Mutating a minibinder against a nuclear transport factor 2 family protein

The target was a nuclear transport factor 2 family protein from a Chloroflexota bacterium, and the binder was a 74-residue miniprotein.

Target sequence: MCYRRPAAGGPRVSPSVDDRLEILDLAARYNHAVDSGDHEGVAALFTEDGAIEATMTGTIAGRAAIADYIGSRPDGWQRRRHLNSNAIIEGVPGDEDAARLVLSLLVVSRREHVVPRLHGRYEDELRREDGEWRFARRRIIVDADGASGRRAEG

Starting binder sequence: NKKEKIKKQKDQMQFVLNMLENEPEVSKEDYEKLKKLFKKFLDNGGDDKDFLEFMKFLKKRVPKSVLLDILFPP

Here is the predicted structure of the unmutated complex.
């Protein structure tokens, strides 16, 4: 049996300031590419064997599949803005080429007014590949818990 | 394996129903039909045909703007 030693008060593994800035840029580039319909640009932000995970799709692995996934949204993206906030960036002990990122996600669209479309978060595994930070896996978690108001009625 | 596939299909249909329950652009009639199709899938022990029927109805009746957020979250 092998226990991880509890490191109460031990140092937190944090990427360098430069790496943290590059990771934030990566997340921003994803959102701009998605919002502009640049599906190949989105796929390029993933490692070669990178993947998107979401409830309806499961795992979509590889850049070609990711580009197809993003490109299947011909009408939705031109009036949407993906907004991230509350970034948490953590390093991986013993691996300076790996990191984790968690972001709050709000997607808005414009019709007559700016309208919220979905709410959730990204949970990301990141890897430095060929000197650049990329998504190894992006888990897309859409909050679907609107049932609390409905529970009161039913 | 087959058990895992059925669990994933069940989770997917449940997720859709949760997303649509408060959606004003989906009629109550269409929402209730989706619930009936989910129940049919469950009653038949997770038949692929029932899952496909649910997905076909979803794609046919749910407005595209809503459907994109469910099927293809970016």
């Amino acid at each position: 049996m092998c226990y991880r030693r509890p490191a109460a008060g031990g140092p937190r593994v944090s990427p360098s300031v430069d790496d943290r800035l590059e990771i934030l840029d990566l997340a921003a580039r994803y959102n701009h590419a998605v919002d502009s319909g640049d599906h190949e640009g989105v796929a390029a932000l993933f490692t070669e064997d990178g993947a998107i995970e979401a409830t309806m799709t499961g795992t979509i692995a590889g850049r070609a599949a990711i580009a197809d996934y993003i490109g299947s949204r011909p009408d939705g993206w031109q009036r949407r803005r993906h907004l991230n906030s509350n970034a948490i960036i953590e390093g991986v002990p013993g691996d300076e080429d790996a990191a984790r990122l968690v972001l709050s996600l709000l997607v808005v669209s414009r019709r007559e007014h700016v309208v919220p479309r979905l709410h959730g978060r990204y949970e990301d595994e990141l890897r430095r590949e060929d000197g650049e930070w990329r998504f190894a896996r992006r888990r897309i978690i859409v909050d679907a818990d609107g049932a609390s108001g409905r529970r009161a009625e039913g | 394996n087959k058990k895992e596939k059925i669990k994933k299909q069940k989770d997917q249909m449940q997720f859709v129903l949760n997303m649509l329950e408060n959606e004003p652009e989906v009629s109550k009639e269409d929402y209730e039909k989706l619930k009936k199709l989910f129940k049919k899938f469950l009653d038949n022990g997770g038949d692929d045909k029932d899952f496909l029927e649910f997905m076909k109805f979803l794609k046919k009746r749910v407005p595209k703007s809503v459907l994109l957020d469910i099927l293809f979250p970016p």

The site on the target combined nonpolar residues (Met56, Leu118, Ile140, Val142), a polar and aromatic group (Tyr30, Tyr69, His82, Tyr122) and several arginines (Arg73, Arg79, Arg80, Arg111, Arg117). The binder met it mainly through helix 1, helix 4 and its C-terminal tail. All structures and changes in binding described here were predicted by computer, and none was measured in the lab.

The first mutation was Q12L, and predicted binding held, so the starting design remained the running best. In binder helix 1, Gln12 had hydrogen bonded to the backbone of target Thr55 and Met56. Leucine cannot make those side-chain bonds but still lay against Met56. The binder shifted, and its Glu23 gained a salt bridge to target Arg117, which may have offset the loss.

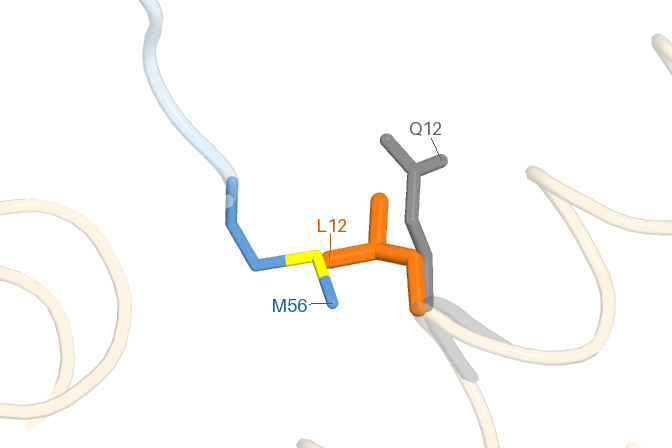
Q12L beside target Met56, the old binder overlaid on the new pose, with the old side chain gray, the new one orange and target residues blue. Only one of the repeated predictions is pictured each time, with dashes for its possible hydrogen bonds; a bond that most other predictions lack is treated as absent in the text.

E21K, set against the running best, was predicted to bind far better and was carried forward. Neither residue at this helix 1 position touched the target consistently. Elsewhere, binder Asp69 gained contact with target Arg117, and binder Pro73 formed a backbone hydrogen bond to target Arg73. The charge reversal may have acted indirectly, but the contacts did not explain so large a gain.

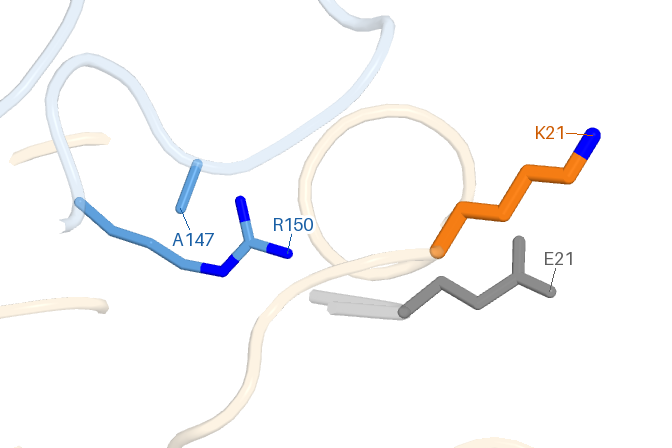
E21K with target Ala147 and Arg150.

Next came P74E, which lowered predicted affinity and was dropped. The binder's terminal proline had nestled among target His82, Leu105, Val107, Leu118, Ile140 and Val142. Glutamate hydrogen bonded to target Tyr30, His82 and Tyr122, but lost most of that packing as the binder moved. The new bonds probably did not repay the cost of placing an extra charge in a partly nonpolar pocket.

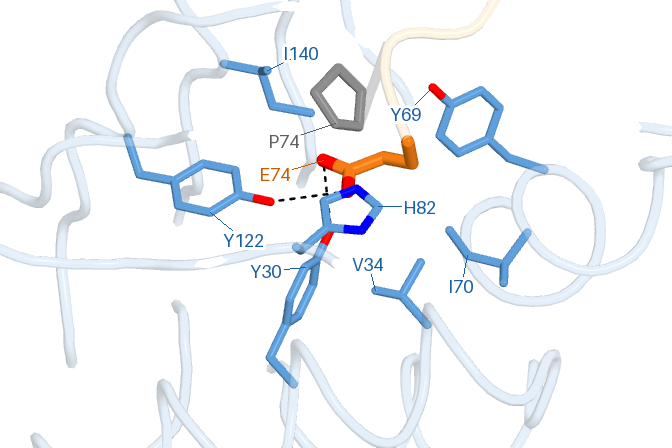
P74E among target Tyr30, Val34, Tyr69, Ile70, His82, Tyr122 and Ile140.

With S65E, predicted binding improved, and the variant became the running best. Ser65, in binder helix 4, had offered only a backbone hydrogen bond to target Arg117. Glutamate kept it, added one to target Arg80, and formed salt bridges with Arg80 and Arg111. A longer, negatively charged side chain appeared well suited to this positive patch.

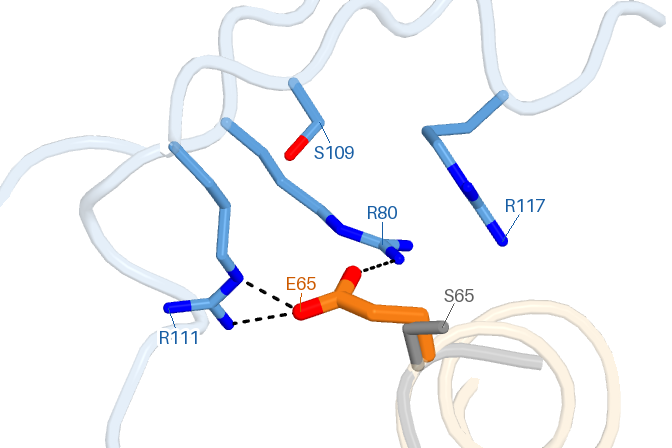
S65E with target Arg80, Ser109, Arg111 and Arg117.

L68E scored below the running best in predicted binding and was set aside. Leu68, a turn further along binder helix 4, had rested on target Pro74, Trp77 and Arg80. Glutamate kept only the Pro74 contact, and binder Glu65 lost its bonds to Arg80. Despite the nearby arginines, this position seemed to need nonpolar surface more than charge.

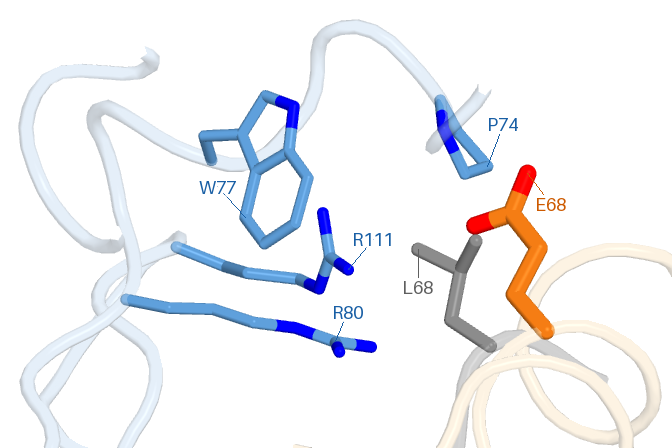
L68E with target Pro74, Trp77, Arg80 and Arg111.

The combination F15W/N18T/N22E/L71V sharply lowered predicted affinity and was discarded. Binder Phe15 had covered target Thr55, Met56, Val142 and Ala144, binder Asn18 and Asn22 had hydrogen bonded to target Asp145, and binder Leu71 had grazed Met56. The variant could not be placed reliably on the target. Crowding by tryptophan or repulsion between the new glutamate and Asp145 was plausible, but neither was tested alone.

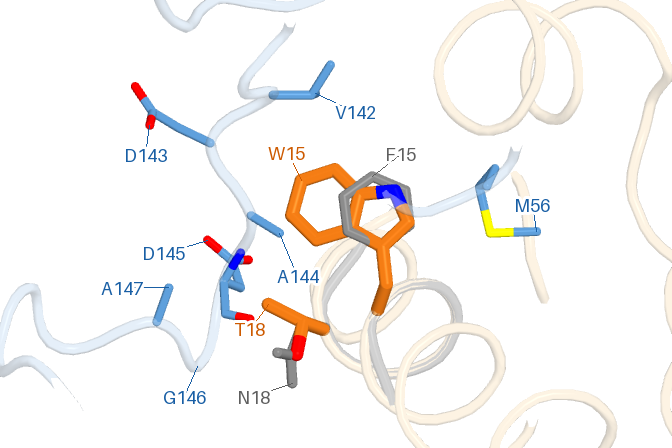
F15W and N18T overlaid on the earlier pose, with target Met56 and Val142 through Ala147.

For E23N, the computed result was weaker binding, and the running best stood. Neither residue at this binder loop position held a lasting contact with the target. The binder's terminal Pro74 lost its backbone hydrogen bond to target Tyr30, and binder Asn18 left target Gly146, but how the mutation produced these changes was unclear.

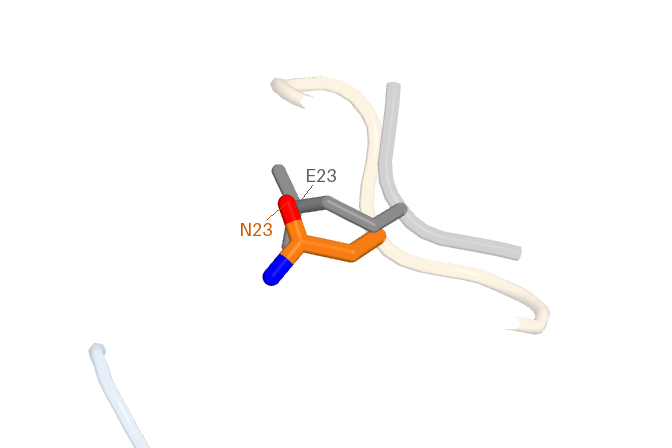
E23N, with no target residue near enough to draw.

K7E/L71F/F72Y/P74G was predicted to bind better than the running best and replaced it. Binder position 7 stayed clear of the target. At the end of binder helix 4, Phe71 settled on target Met56, which leucine had only brushed, and made a backbone hydrogen bond to target Tyr69. In the tail, binder Tyr72 lay against target Tyr69, Ser72, Arg73 and Pro74 and hydrogen bonded to Ser72. Binder Gly74 gave up proline's packing but kept the backbone bonds to target Tyr30 and Tyr122. The new aromatic contacts may have helped, although no single mutation could be credited.

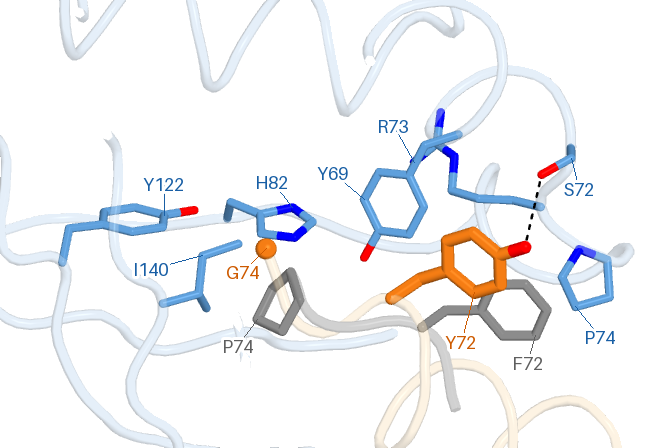
P74G and F72Y with target Tyr69, Ser72, Arg73, Pro74, His82, Tyr122 and Ile140.

Y72G came next, lowered predicted affinity greatly and was rejected. Removing the binder's ring erased its packing along target Ser72 to Pro74 and its hydrogen bond to Ser72, leaving a backbone bond to target Tyr69. Binder Pro73 also moved off target Ile140. The ring probably anchored the tail, which glycine would also have made more flexible.

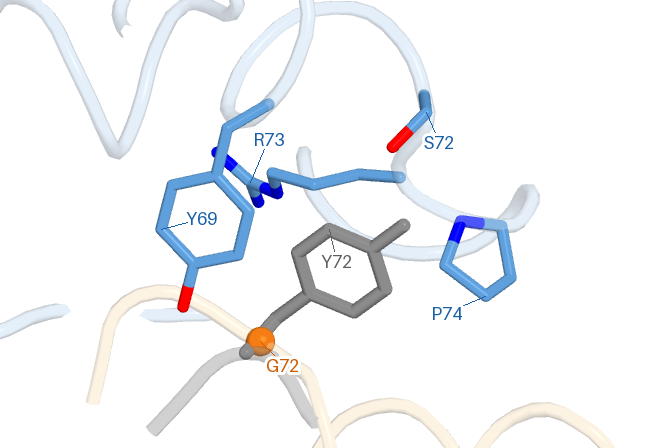
Y72G with target Tyr69, Ser72, Arg73 and Pro74.

Under E65Y, predicted binding worsened greatly, so glutamate stayed. In the running best, binder Glu65 formed salt bridges with target Arg79, Arg80 and Arg117 and a hydrogen bond to target Ser109. Tyrosine merely leaned on target Arg111 and Arg117, and binder Leu68 lost contact with Arg80. An aromatic ring can stack on arginine, but here that seemed a poor substitute for charge pairing.

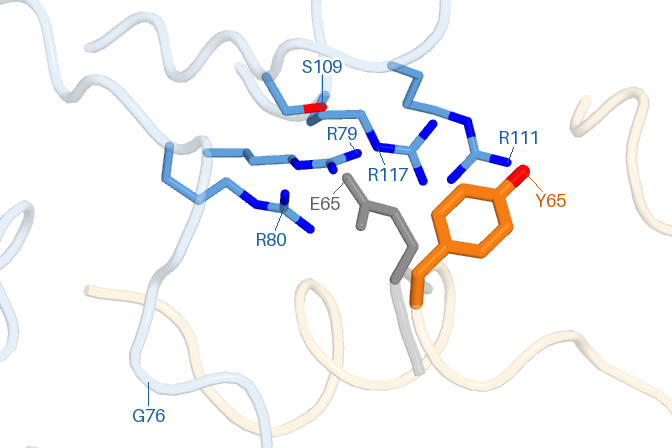
E65Y with target Gly76, Arg79, Arg80, Ser109, Arg111 and Arg117.

K3E matched the running best in predicted binding and was not adopted. Near the start of binder helix 1, neither lysine nor glutamate engaged the target, consistent with a position that tolerated either charge.

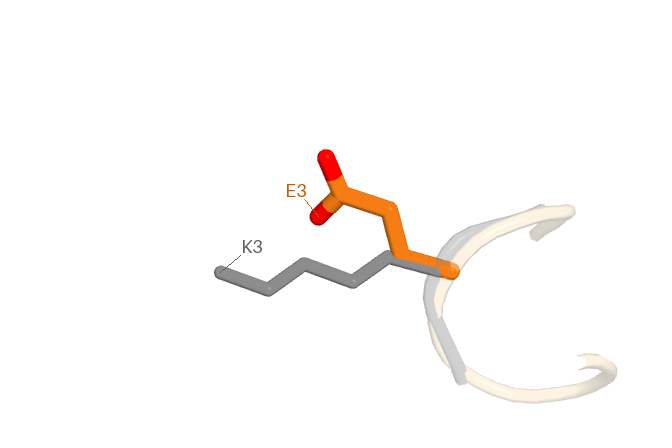
K3E, with no target residue within drawing range.

The mutation N18R cut predicted affinity sharply and was dropped. Asn18 of binder helix 1 had by now only skimmed the target loop from Ala144 to Ser148. Arginine touched Ala144 but formed no salt bridge with Asp145, and binder Glu65 lost its bond to target Ser109. The long side chain may have fitted poorly beside the loop, though the contacts explained little of the drop.

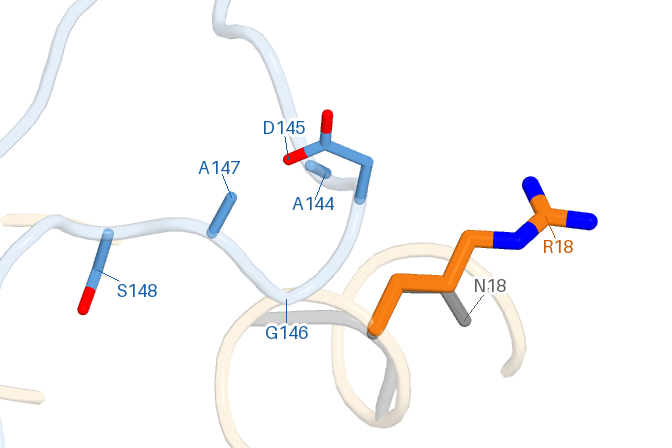
N18R beside the target loop from Ala144 to Ser148.

D11N/F15V/E25F/K35F left predicted binding much weaker and was not kept. Binder position 11 still only grazed target Thr55, and binder Val15 touched the same residues as phenylalanine had. Binder Phe25 forfeited glutamate's salt bridges to target Arg111 and Arg117, while Phe35 in binder helix 2 reached target Ser148 and Gly149. The binder moved, and its Glu65 lost the salt bridge to target Arg80. Lost charge pairing and a smaller side chain at position 15 were both possible causes.

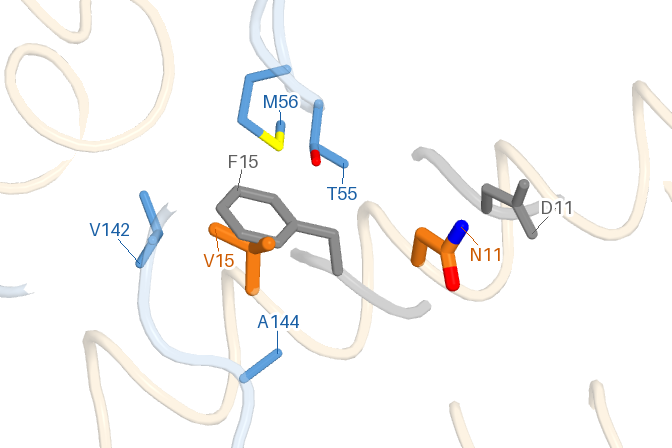
F15V and D11N with target Thr55, Met56, Val142 and Ala144.

N18V/K21W/K64Y/P73M fell far below the running best in predicted binding and was discarded. Binder Asn18, Lys21 and Lys64 had made only glancing contacts, whereas binder Pro73 had sat on target Ile140 and Val142 with a backbone hydrogen bond to His82. No dependable arrangement emerged for the variant. Losing the rigid proline might have unsettled the tail, but the other mutations could equally have contributed.

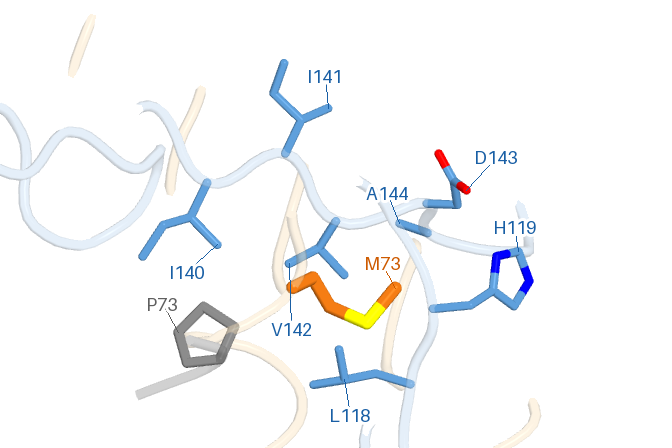
P73M overlaid on the earlier pose, with target Leu118, His119 and Ile140 through Ala144.

The next variant, E32L, neither raised nor lowered predicted affinity, and the running best was retained. This position in binder helix 2 had no persistent target contact before or after, so the added nonpolar surface apparently found nothing to hold.

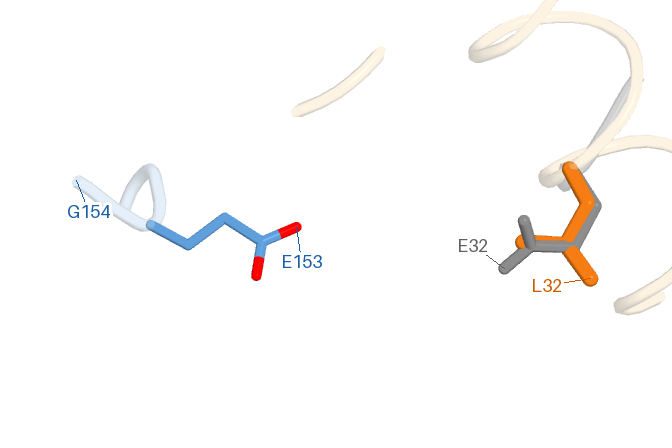
E32L with target Glu153 and Gly154.

With M19L/K35E/F71L/G74W, predicted binding worsened markedly, and the set was rejected. Binder Leu19 kept methionine's contact with target Ala144 but lost Val142, position 35 stayed out of contact, and binder Leu71 loosened its hold on target Met56. Binder Trp74 reached target Val34, Tyr69, Ile70 and Arg73 but lost the backbone bonds to Tyr30 and Tyr122. As with glutamate earlier, a larger terminal residue made new contacts in a poorer variant, although its own share here was unknown.

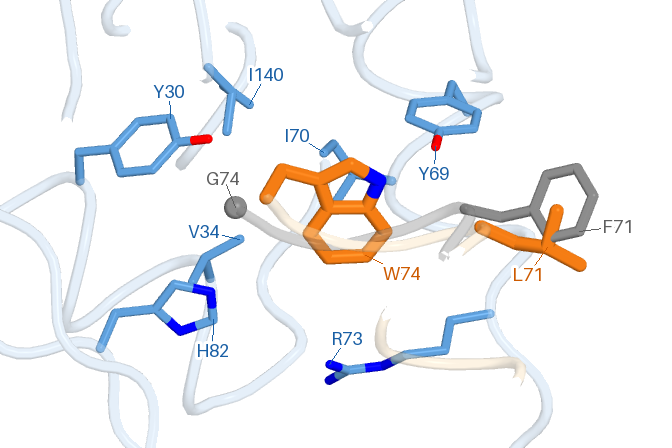
G74W and F71L with target Tyr30, Val34, Tyr69, Ile70, Arg73, His82 and Ile140.

K8I/N22Y/E65K/L68V was predicted to bind worse than the running best, which stayed in place. Binder Ile8 lost a faint contact with target Gly58, and binder Tyr22 came to rest on target Asp145. Binder Lys65 gave up the salt bridges and put a positive charge near target Arg111, while binder Val68 lost leucine's contacts with target Arg73, Gly76 and Trp77. Both helix 4 mutations looked unfavorable, but their effects were mixed with the others.

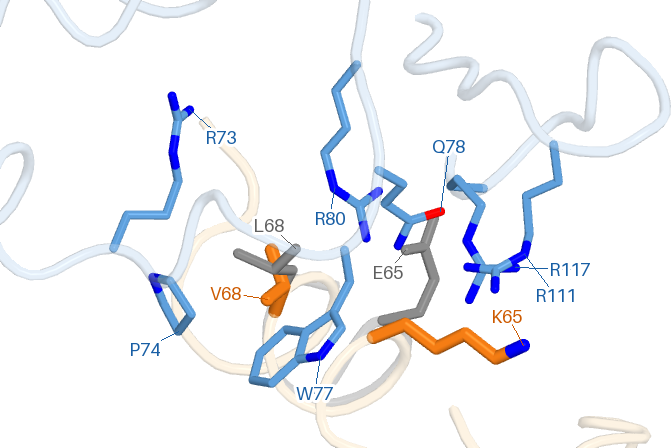
E65K and L68V with target Arg73, Pro74, Trp77, Gln78, Arg80, Arg111 and Arg117.

E65K on its own lowered predicted affinity greatly and was not kept. The binder's lysine only lay against target Trp77, with the salt bridges gone, and binder Glu25 lost its bridge to target Arg117. Since serine, tyrosine and lysine all fared worse than glutamate, negative charge was probably what this position needed. The contacts did not show why the loss had been milder in the preceding combination.

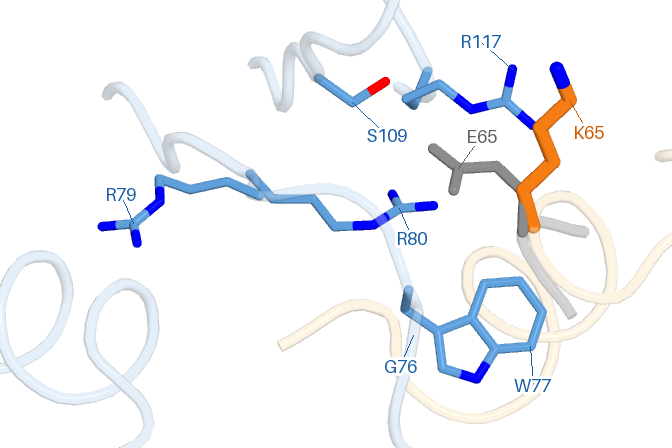
E65K with target Gly76, Trp77, Arg79, Arg80, Ser109 and Arg117.

The best design overall carried K7E/E21K/S65E/L71F/F72Y/P74G. It had a confidently modelled interface and was predicted to bind far better than the starting design.

Final binder sequence: NKKEKIEKQKDQMQFVLNMLKNEPEVSKEDYEKLKKLFKKFLDNGGDDKDFLEFMKFLKKRVPKEVLLDIFYPG

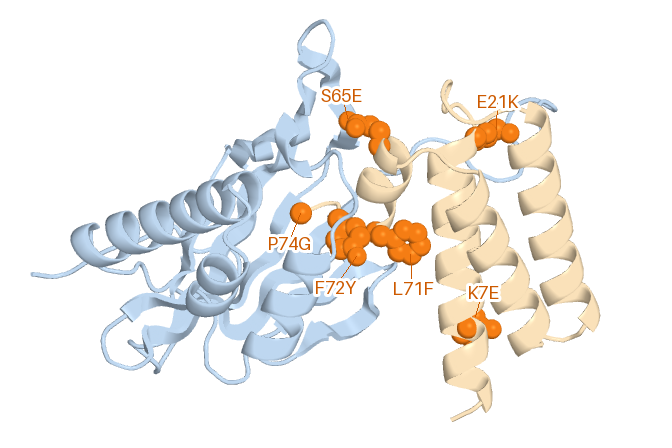
The final complex, with the target pale blue, the binder pale orange and side chains that differ from the start as orange spheres.

For this target, the predictions favored acidic binder residues facing the arginines, most clearly Glu65, accompanied by Asp69 and Glu25. Beside them, they favored leucine at binder position 68, against target Pro74 and Trp77. In the binder tail, they favored an aromatic residue at 72 along target Tyr69 to Pro74, and a compact ending, Pro73 and Gly74, whose backbone bonded to target His82, Tyr30 and Tyr122. Binder Phe15, Val16, Met19, Met55, Ile70 and Phe71 covered the patch formed by target Met56, Val142 and Ala144, although none was tested singly. Binder Lys21 was strongly favored over glutamate for reasons that stayed unclear, while positions 3, 12 and 32 tolerated the mutations tried.

The predictions argued against lysine or tyrosine at binder position 65, glutamate at 68 or 74, glycine at 72, arginine at 18 and asparagine at 23, and less certainly against a bulky terminal residue. Added contacts alone did not ensure a predicted gain, and the best design combined charge pairing at the arginines with nonpolar packing beside them and a closely fitted tail.